The target is large ribosomal subunit protein uL24, from the PVC group.

Target sequence: MKMHVKRGDTVLVLSGADAGKTGKVLQVFPSQARAIVEGIRQVTRHLRKSQDYPKGAIIKKEAPLHVSKLKRQASAAKSVPPRPEKKAK

Starting nanobody binder, numbered sequentially along the chain: QVQLVESGGGLVQTGGSLRLSCAASGRTSSLYWMGWFRQAPGKEREFVSSIHLDLNVPFYANSVKGRFTISRDNAKNTVYLQMNSLKAEDTAVYYCAATDGGYVDSRREESYDYWGQGTQVTVSS

Backbone model:
């Protein structure tokens, strides 16, 4: 397989709007050479009121990015929860 | 616990060069990032440069790309900032920062747990 990253790896984003971030790979799409990385390429969605969200919701969801933009960190020595966004802007 | 000590600041003419050093001591083996921030009088502290210590990959603010270079001495746990083609706008206190965080944005000051005292850089015309 041509994938150098797998689910659970910690990766560094090399380029783009998220260059300089590290995060954990949540999912890989080998046929597309893409991956979803926690905290990377988040897209804000505004959910209207529904049974699942009686007051509506504003959520963030990661979009896939090509693995060529990623470099695998050899160790996840500081395996901590994803840093939450601290100050919504 | 990690301690950071900056050095190499000073007064320099426009177009000149300086090299800042940041020596890390203490429990440095857990660090993933070191970086440089600066604060000019009356302004908020801003990102200058960062380097991933395991992968040796640098990042720069747009305002310093092509003029500043971050590097490291792995044996001494020391990070350097070579500042060339200095401008008056580069006048600031420069701070070294470090973090052992595994899921961080290295360009944000909130990502860094350890900070030095700062070293003054003054660029005169």
């Amino acid at each position: 397989m041509k994938m150098h990253v797998k689910r659970g790896d910690t990766v560094l984003v090399l380029s783009g709007a998220d260059a300089g971030k590290t995060g954990k790979v949540l999912q890989v799409f080998p046929s597309q050479a893409r991956a979803i990385v926690e905290g990377i390429r988040q897209v804000t969605r505004h959910l209207r009121k529904s049974q699942d969200y009686p007051k509506g919701a504003i959520i963030k969801k990661e979009a896939p990015l090509h693995v060529s933009k990623l470099k695998r960190q050899a160790s996840a020595a500081k395996s901590v929860p994803p840093r939450p966004e601290k100050k919504a802007k | 616990q990690v301690q950071l000590v900056e050095s190499g600041g000073g007064l320099v003419q426009t177009g000149g060069s300086l090299r800042l050093s940041c020596a890390a001591s203490g429990r440095t083996s857990s660090l993933y990032w070191m970086g440089w921030f600066r604060q000019a009088p009356g302004k908020e502290r801003e990102f200058v440069s960062s380097i991933h210590l395991d992968l040796n990959v640098p990042f720069y603010a747009n305002s310093v790309k092509g003029r500043f270079t971050i590097s490291r001495d792995n044996a001494k746990n020391t990070v350097y900032l070579q500042m060339n083609s200095l401008k008056a706008e580069d006048t600031a206190v420069y701070y070294c920062a470090a973090t052992d965080g595994g899921y961080v944005d290295s360009r944000r000051e909130e990502s860094y747990d350890y900070w030095g005292q700062g070293t003054q850089v003054t660029v005169s015309s």

All structures and binding outcomes here are computed predictions, not measurements.

## Mutant 1

The binder takes glutamine in place of Tyr32 (CDR1) and serine in place of Asp105 (CDR3). Tyr32 hydrogen-bonds to target Gln73 and lies against Ala77 and Lys78; Asp105 touches target Lys21. With both mutations, the predicted complex is less stable than the starting design, which remains the reference. No reliable pose emerges, and either the lost ring or the lost negative charge could be responsible.

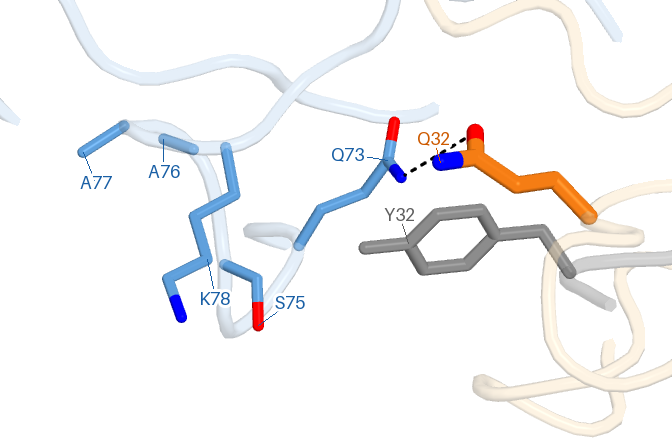
Glutamine in place of Tyr32 near target Gln73, Ala77 and Lys78, with the old side chain gray, the new one orange and target residues blue. These views use one predicted model apiece and draw its polar contacts as dashes; the discussion ignores those that don't recur across predictions.

## Mutant 2

Glutamate goes in place of Ser30, whose backbone hydrogen-bonds to target Lys78. The predicted verdict for binding is little change. Glu30 finds no lasting partner, and binder Tyr32 loses its bond to target Gln73, so both bonds seem dispensable.

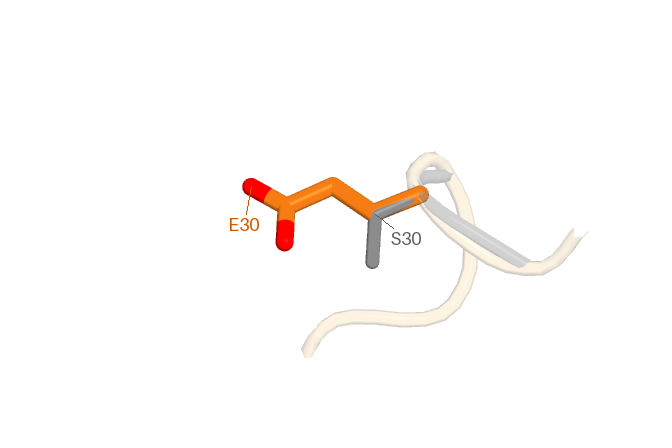
Glutamate in place of Ser30, with no target residue close enough to draw.

## Mutant 3

CDR2 takes tyrosine in place of Leu55 and glutamate in place of Phe59. Leu55 contacts target Leu12, Lys71 and Gln73, while Phe59 covers target Leu12, Leu14, Ala19 and Gly20. The pair renders the modelled binder less sticky toward the target. The pose is uncertain; a charge on this nonpolar patch is plausibly costly.

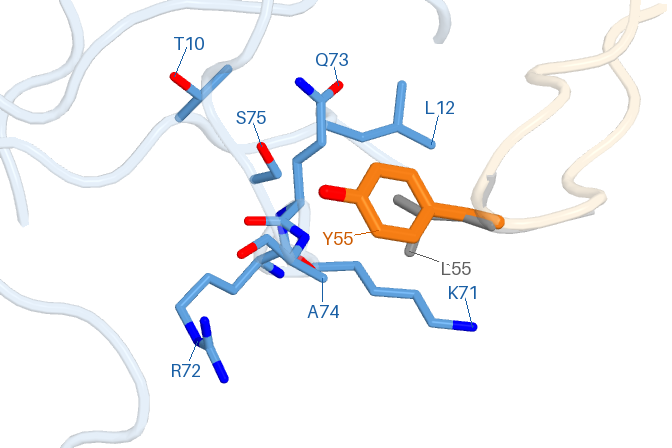
Tyrosine in place of Leu55, overlaid on the reference pose near target Leu12, Lys71 and Gln73.

## Mutant 4

Histidine in place of Leu55 and leucine in place of Phe59 alter the same two contacts around target Leu12. Predicted affinity is reduced, and no dependable pose forms. Leucine may cover too little of the patch, or histidine may be too polar.

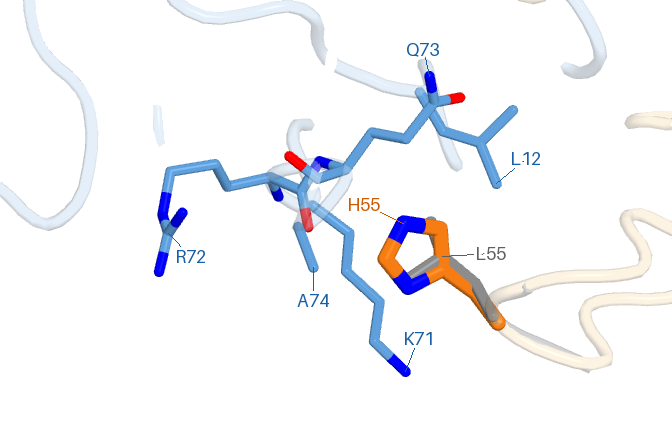
Histidine in place of Leu55, overlaid on the reference pose near target Leu12 and Lys71.

## Mutant 5

As for glutamine in place of Phe59 alone, which removes the ring over target Leu12 and Leu14, the binder is predicted to bind worse. It has no convincing pose, suggesting that a flexible amide cannot replace a broad hydrophobic face.

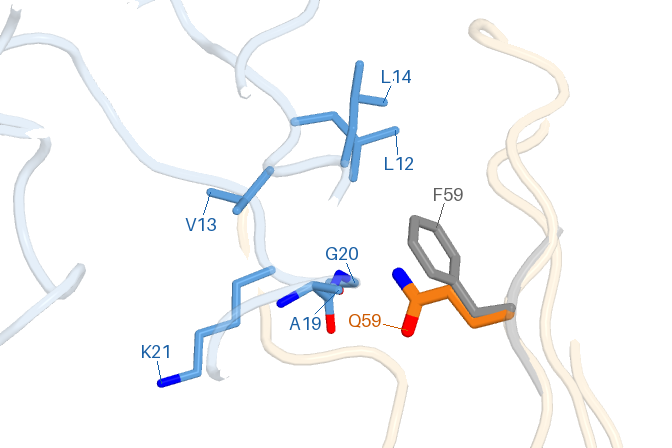
Glutamine in place of Phe59, overlaid on the reference pose near target Leu12, Leu14 and Ala19.

## Mutant 6

Threonine goes in place of Phe59, on the same target patch. This mutant is predicted to bind less strongly than the reference, again without a settled pose. Threonine is probably too short and polar to shield the target's leucines.

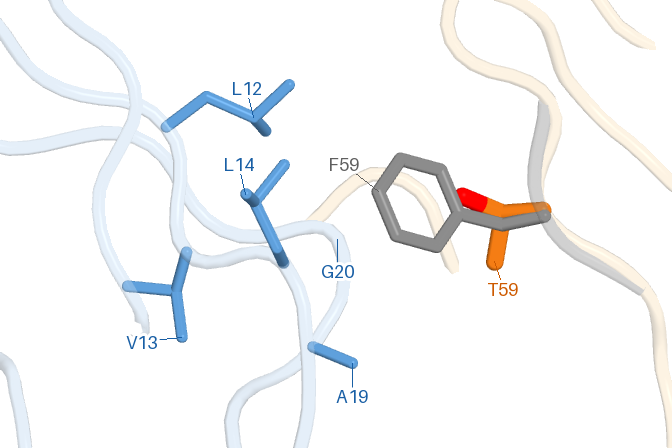
Threonine in place of Phe59, overlaid on the reference pose near target Leu12, Leu14 and Gly20.

## Mutant 7

The mutations are tryptophan in place of Tyr32, which lies along target Gln73, Ala77 and Lys78, and alanine in place of Gly102, whose backbone bonds to target Thr22. With both, the predicted complex is more stable and becomes the reference. Trp32 rests on target Gln73, Ser75 and Lys78, Ala102 keeps the backbone bond, and binder Val57 reaches target Leu14. The larger ring or a stiffer CDR3 could explain the gain.

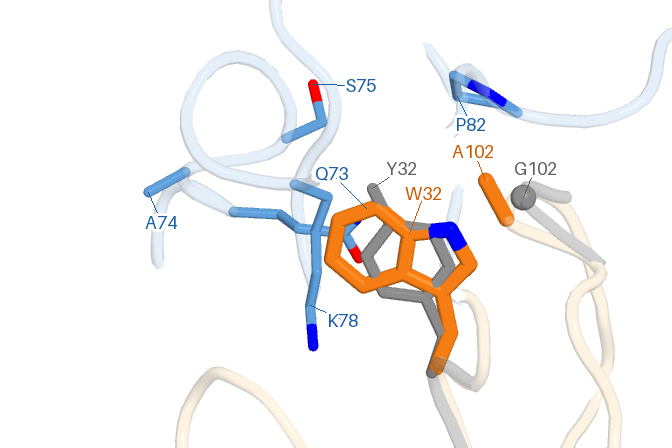
Tryptophan in place of Tyr32 and alanine in place of Gly102, with target Gln73, Ser75 and Lys78.

## Mutant 8

Aspartate in place of Phe59, the cover for target Leu12 and Leu14, comes with asparagine in place of Asp100, which grazes target Arg83. The predicted verdict is severe impairment, with no trustworthy pose. A carboxylate on the nonpolar patch is the likelier cause, though Asn100 may contribute.

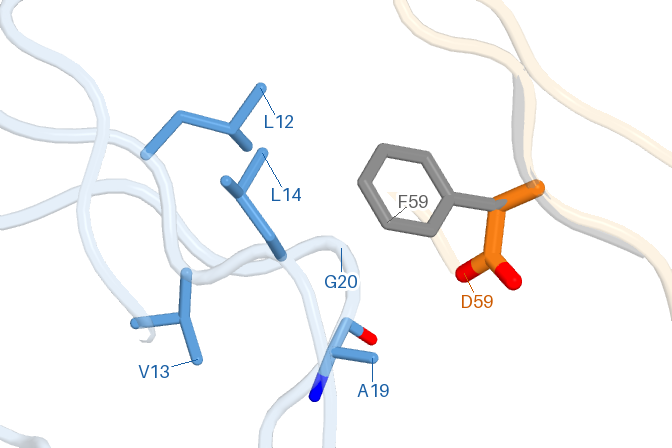
Aspartate in place of Phe59, overlaid on the reference pose near target Leu12 and Leu14.

## Mutant 9

Tyrosine goes in place of Asp54, which bonds to the backbone of target Ala74, and glutamate in place of Asp105, beside target Lys21. Together they make the modelled binder far less sticky, with no clear pose. Both sites may need short side chains, and removing Asp54 also takes away a negative charge facing a basic target.

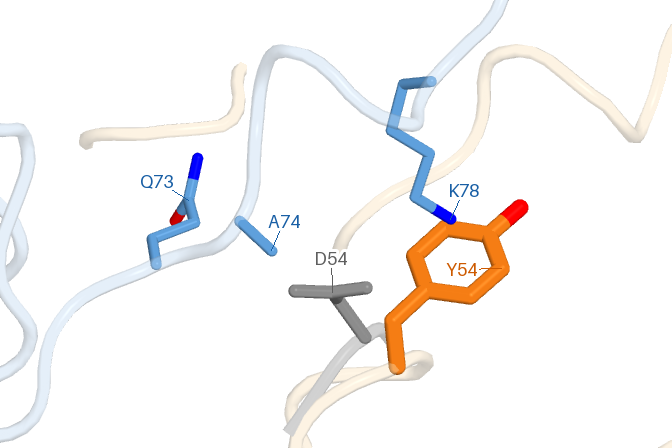
Tyrosine in place of Asp54, overlaid on the reference pose near target Gln73, Ala74 and Lys78.

## Mutant 10

Leucine goes in place of Trp32, which contacts target Gln73, Ser75 and Lys78, and alanine in place of Ser111, which has no steady partner. Predicted affinity is essentially unchanged, and the reference stays. Leu32 only brushes target Gln73 and Ala111 stays free, so the large ring appears unnecessary.

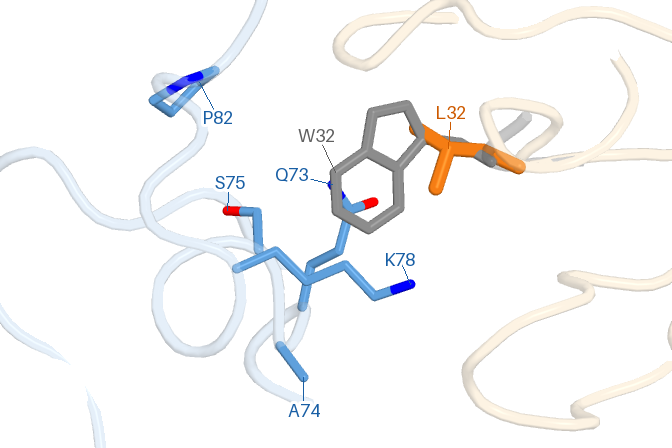
Leucine in place of Trp32, with target Gln73, Ser75 and Lys78.

## Mutant 11

Aspartate in place of Ser29 and tyrosine in place of Trp32 change two neighbors of target Lys78, the serine only just touching it. The binder is expected to bind about as well as before, so neither is kept. Asp29 skims target Lys78 and Ser79, while Tyr32 contacts Gln73 and Lys78 and bonds to the Ser75 backbone. Binder Asp54 gains a salt bridge to target Lys78. These polar links may be too exposed to add much.

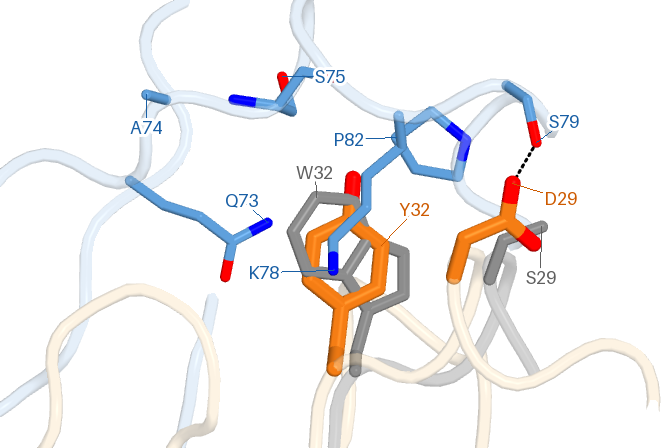
Tyrosine in place of Trp32 and aspartate in place of Ser29, with target Gln73, Ser75, Lys78 and Ser79.

## Mutant 12

CDR3 takes isoleucine in place of Tyr103 and valine in place of Ser106. Tyr103 bonds to target Thr10 and lies on Gly23 and Lys24; Ser106 bonds to target Gly20 through both backbone and side chain. The mutant is predicted to bind more strongly and becomes the reference.

Ile103 touches the target only lightly, while Val106 keeps the backbone bond and nestles against target Gly20. Binder Ala102 gains a bond to target Gln73 and Asp54 a salt bridge to Lys78, although binder Trp33 and His52 lose some packing. Both new residues are β-branched and favor an extended backbone, which may help CDR3 pair with the target strand.

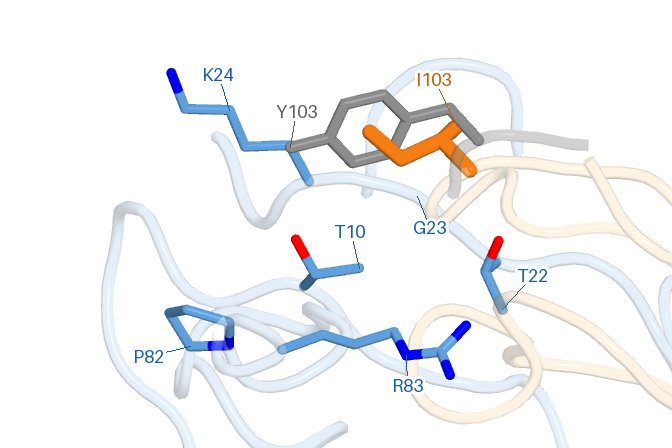
Isoleucine in place of Tyr103, with target Thr10, Thr22, Gly23 and Lys24.

## Mutant 13

Threonine goes in place of Ser29, which grazes target Lys78 and Val80. The predicted complex is about as stable as before, and the reference stays. Thr29 only brushes target Lys78 and Ser79, so its extra methyl probably buries little.

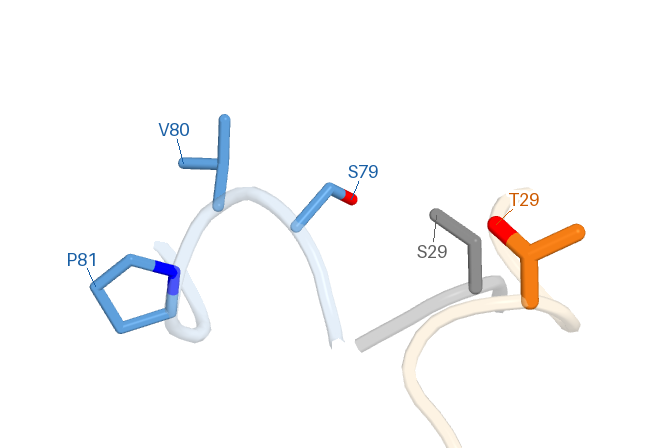
Threonine in place of Ser29, with target Ser79, Val80 and Pro81.

## Mutant 14

Glutamine goes in place of Trp32, now against target Gln73, Ala74 and Lys78, and threonine in place of Ile103, lightly touching target Thr10 and Thr22 to Lys24. The predicted verdict is a large impairment, without a reliable pose. Threonine keeps the branching, so lost hydrophobicity at either site is a plausible cause.

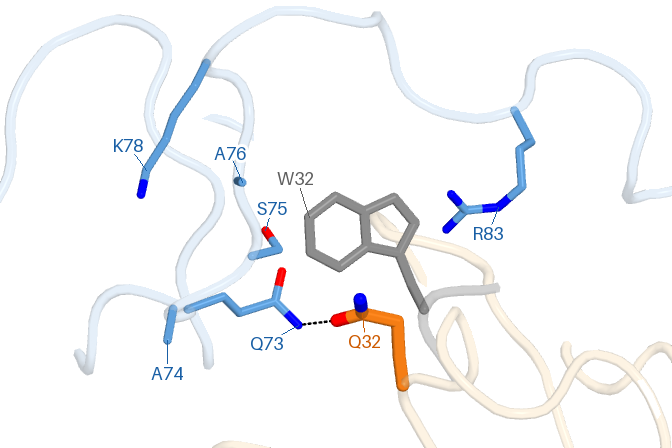
Glutamine in place of Trp32, with target Gln73, Ala74 and Lys78.

## Mutant 15

Tyrosine in place of Phe59, on the target's leucine patch, comes with alanine in place of Val106, against target Gly20. The modelled binder becomes far less sticky. Tyr59 bonds to the backbone of target Val13 but loses Leu14, and Ala106 keeps only its backbone bond to target Gly20. Binder Asp54 trades its salt bridge for a bond to target Ala74. The lost nonpolar packing seems to outweigh the new contacts, including binder His52 on target Leu12.

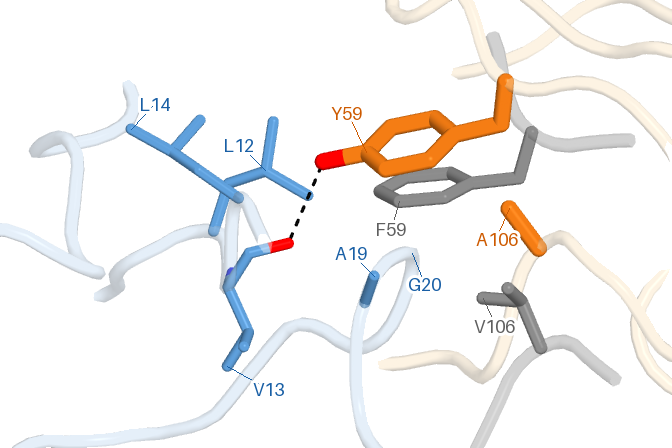
Tyrosine in place of Phe59 and alanine in place of Val106, with target Val13, Leu14 and Gly20.

## Mutant 16

Glycine goes in place of Trp33, which rests on target Leu12. Predicted affinity is sharply reduced, and the pose is unresolved. Removing the indole probably leaves a cavity and may loosen the binder's own loops.

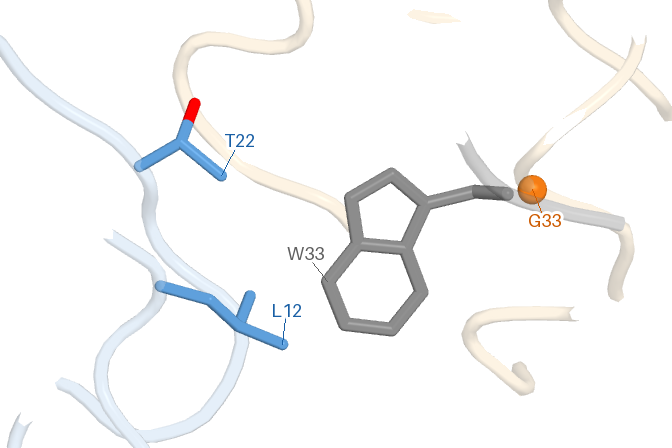
Glycine in place of Trp33, with target Leu12 and Thr22.

## Mutant 17

As for phenylalanine in place of Ile103, a light contact along the target's Thr22 to Lys24 strand, the binder is predicted to bind much worse. Yet Phe103 packs against target Thr10, Gly23 and Lys24, so contacts do not explain the loss. Isoleucine may suit the loop's shape better than a ring does.

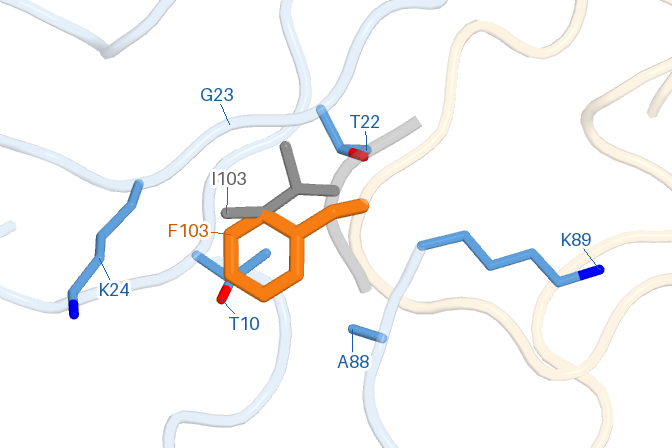
Phenylalanine in place of Ile103, with target Thr10, Gly23 and Lys24.

## Mutant 18

Tyrosine goes in place of Trp32, which contacts target Gln73, Ala74 and Lys78. This mutant is predicted to bind more strongly and becomes the reference. Tyr32 retains the Gln73 and Lys78 contacts, with no new bond to explain the gain. The same mutation accompanied a neutral result in mutant 11, so its value may depend on Ser29 or the altered CDR3.

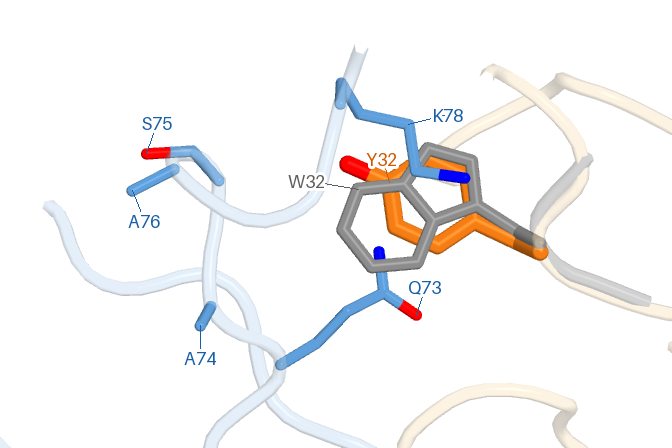
Tyrosine in place of Trp32, with target Gln73, Ala74 and Lys78.

## Mutant 19

Alanine goes in place of Ser29, whose backbone now bonds to target Lys78, and phenylalanine in place of Arg107, which bonds to the backbone of target Ala19. The predicted complex is about as stable as before, so neither is kept. Ala29 preserves the backbone bond, and Phe107 leans on target Gly20, perhaps offsetting the lost arginine bond.

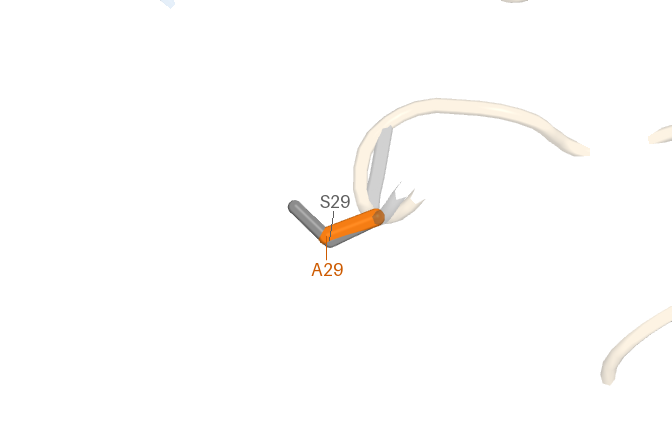
Alanine in place of Ser29, with no target residue close enough to draw.

## What the predictions favor

The best design is mutant 18: QVQLVESGGGLVQTGGSLRLSCAASGRTSSLYWMGWFRQAPGKEREFVSSIHLDLNVPFYANSVKGRFTISRDNAKNTVYLQMNSLKAEDTAVYYCAATDGAIVDVRREESYDYWGQGTQVTVSS

It carries alanine in place of Gly102, isoleucine in place of Tyr103 and valine in place of Ser106, with Tyr32 restored. Its predicted binding is far better than the start's, and its modelled interface is moderately confident.

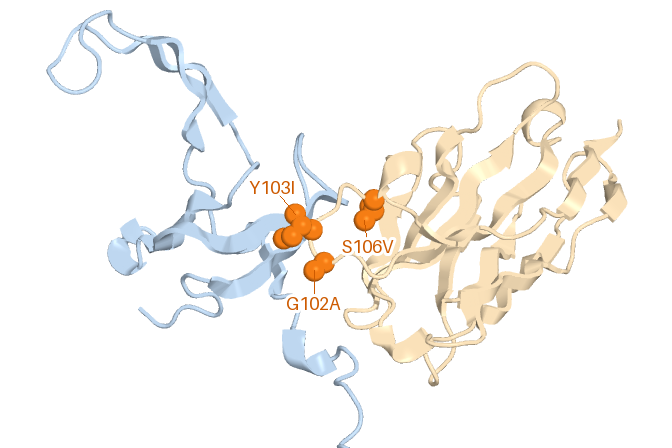
The final complex, with the target pale blue, the binder pale orange and side chains that differ from the start as orange spheres.

The predictions favor hydrophobic cover for the target patch around Leu12 and Leu14, supplied by binder Trp33, Leu55, Val57 and Phe59. Keep Trp33 and Phe59 in particular: glycine at 33 and glutamine or threonine at 59 each lower predicted binding alone.

Along target Gly20 to Gly23, they favor backbone hydrogen bonds from binder Ala102, Val104 and Val106, with branched, nonpolar side chains at 103 and 106. Avoid phenylalanine at 103, despite its fuller contact.

Facing target Gln73 and Lys78, tyrosine is favored at binder position 32, while glutamine appears only in poorer pairs. Binder Asp54 and Asp105 are safest kept, though neither is tested alone. Binder positions 29, 30, 107 and 111 tolerate the changes tried, with no predicted gain.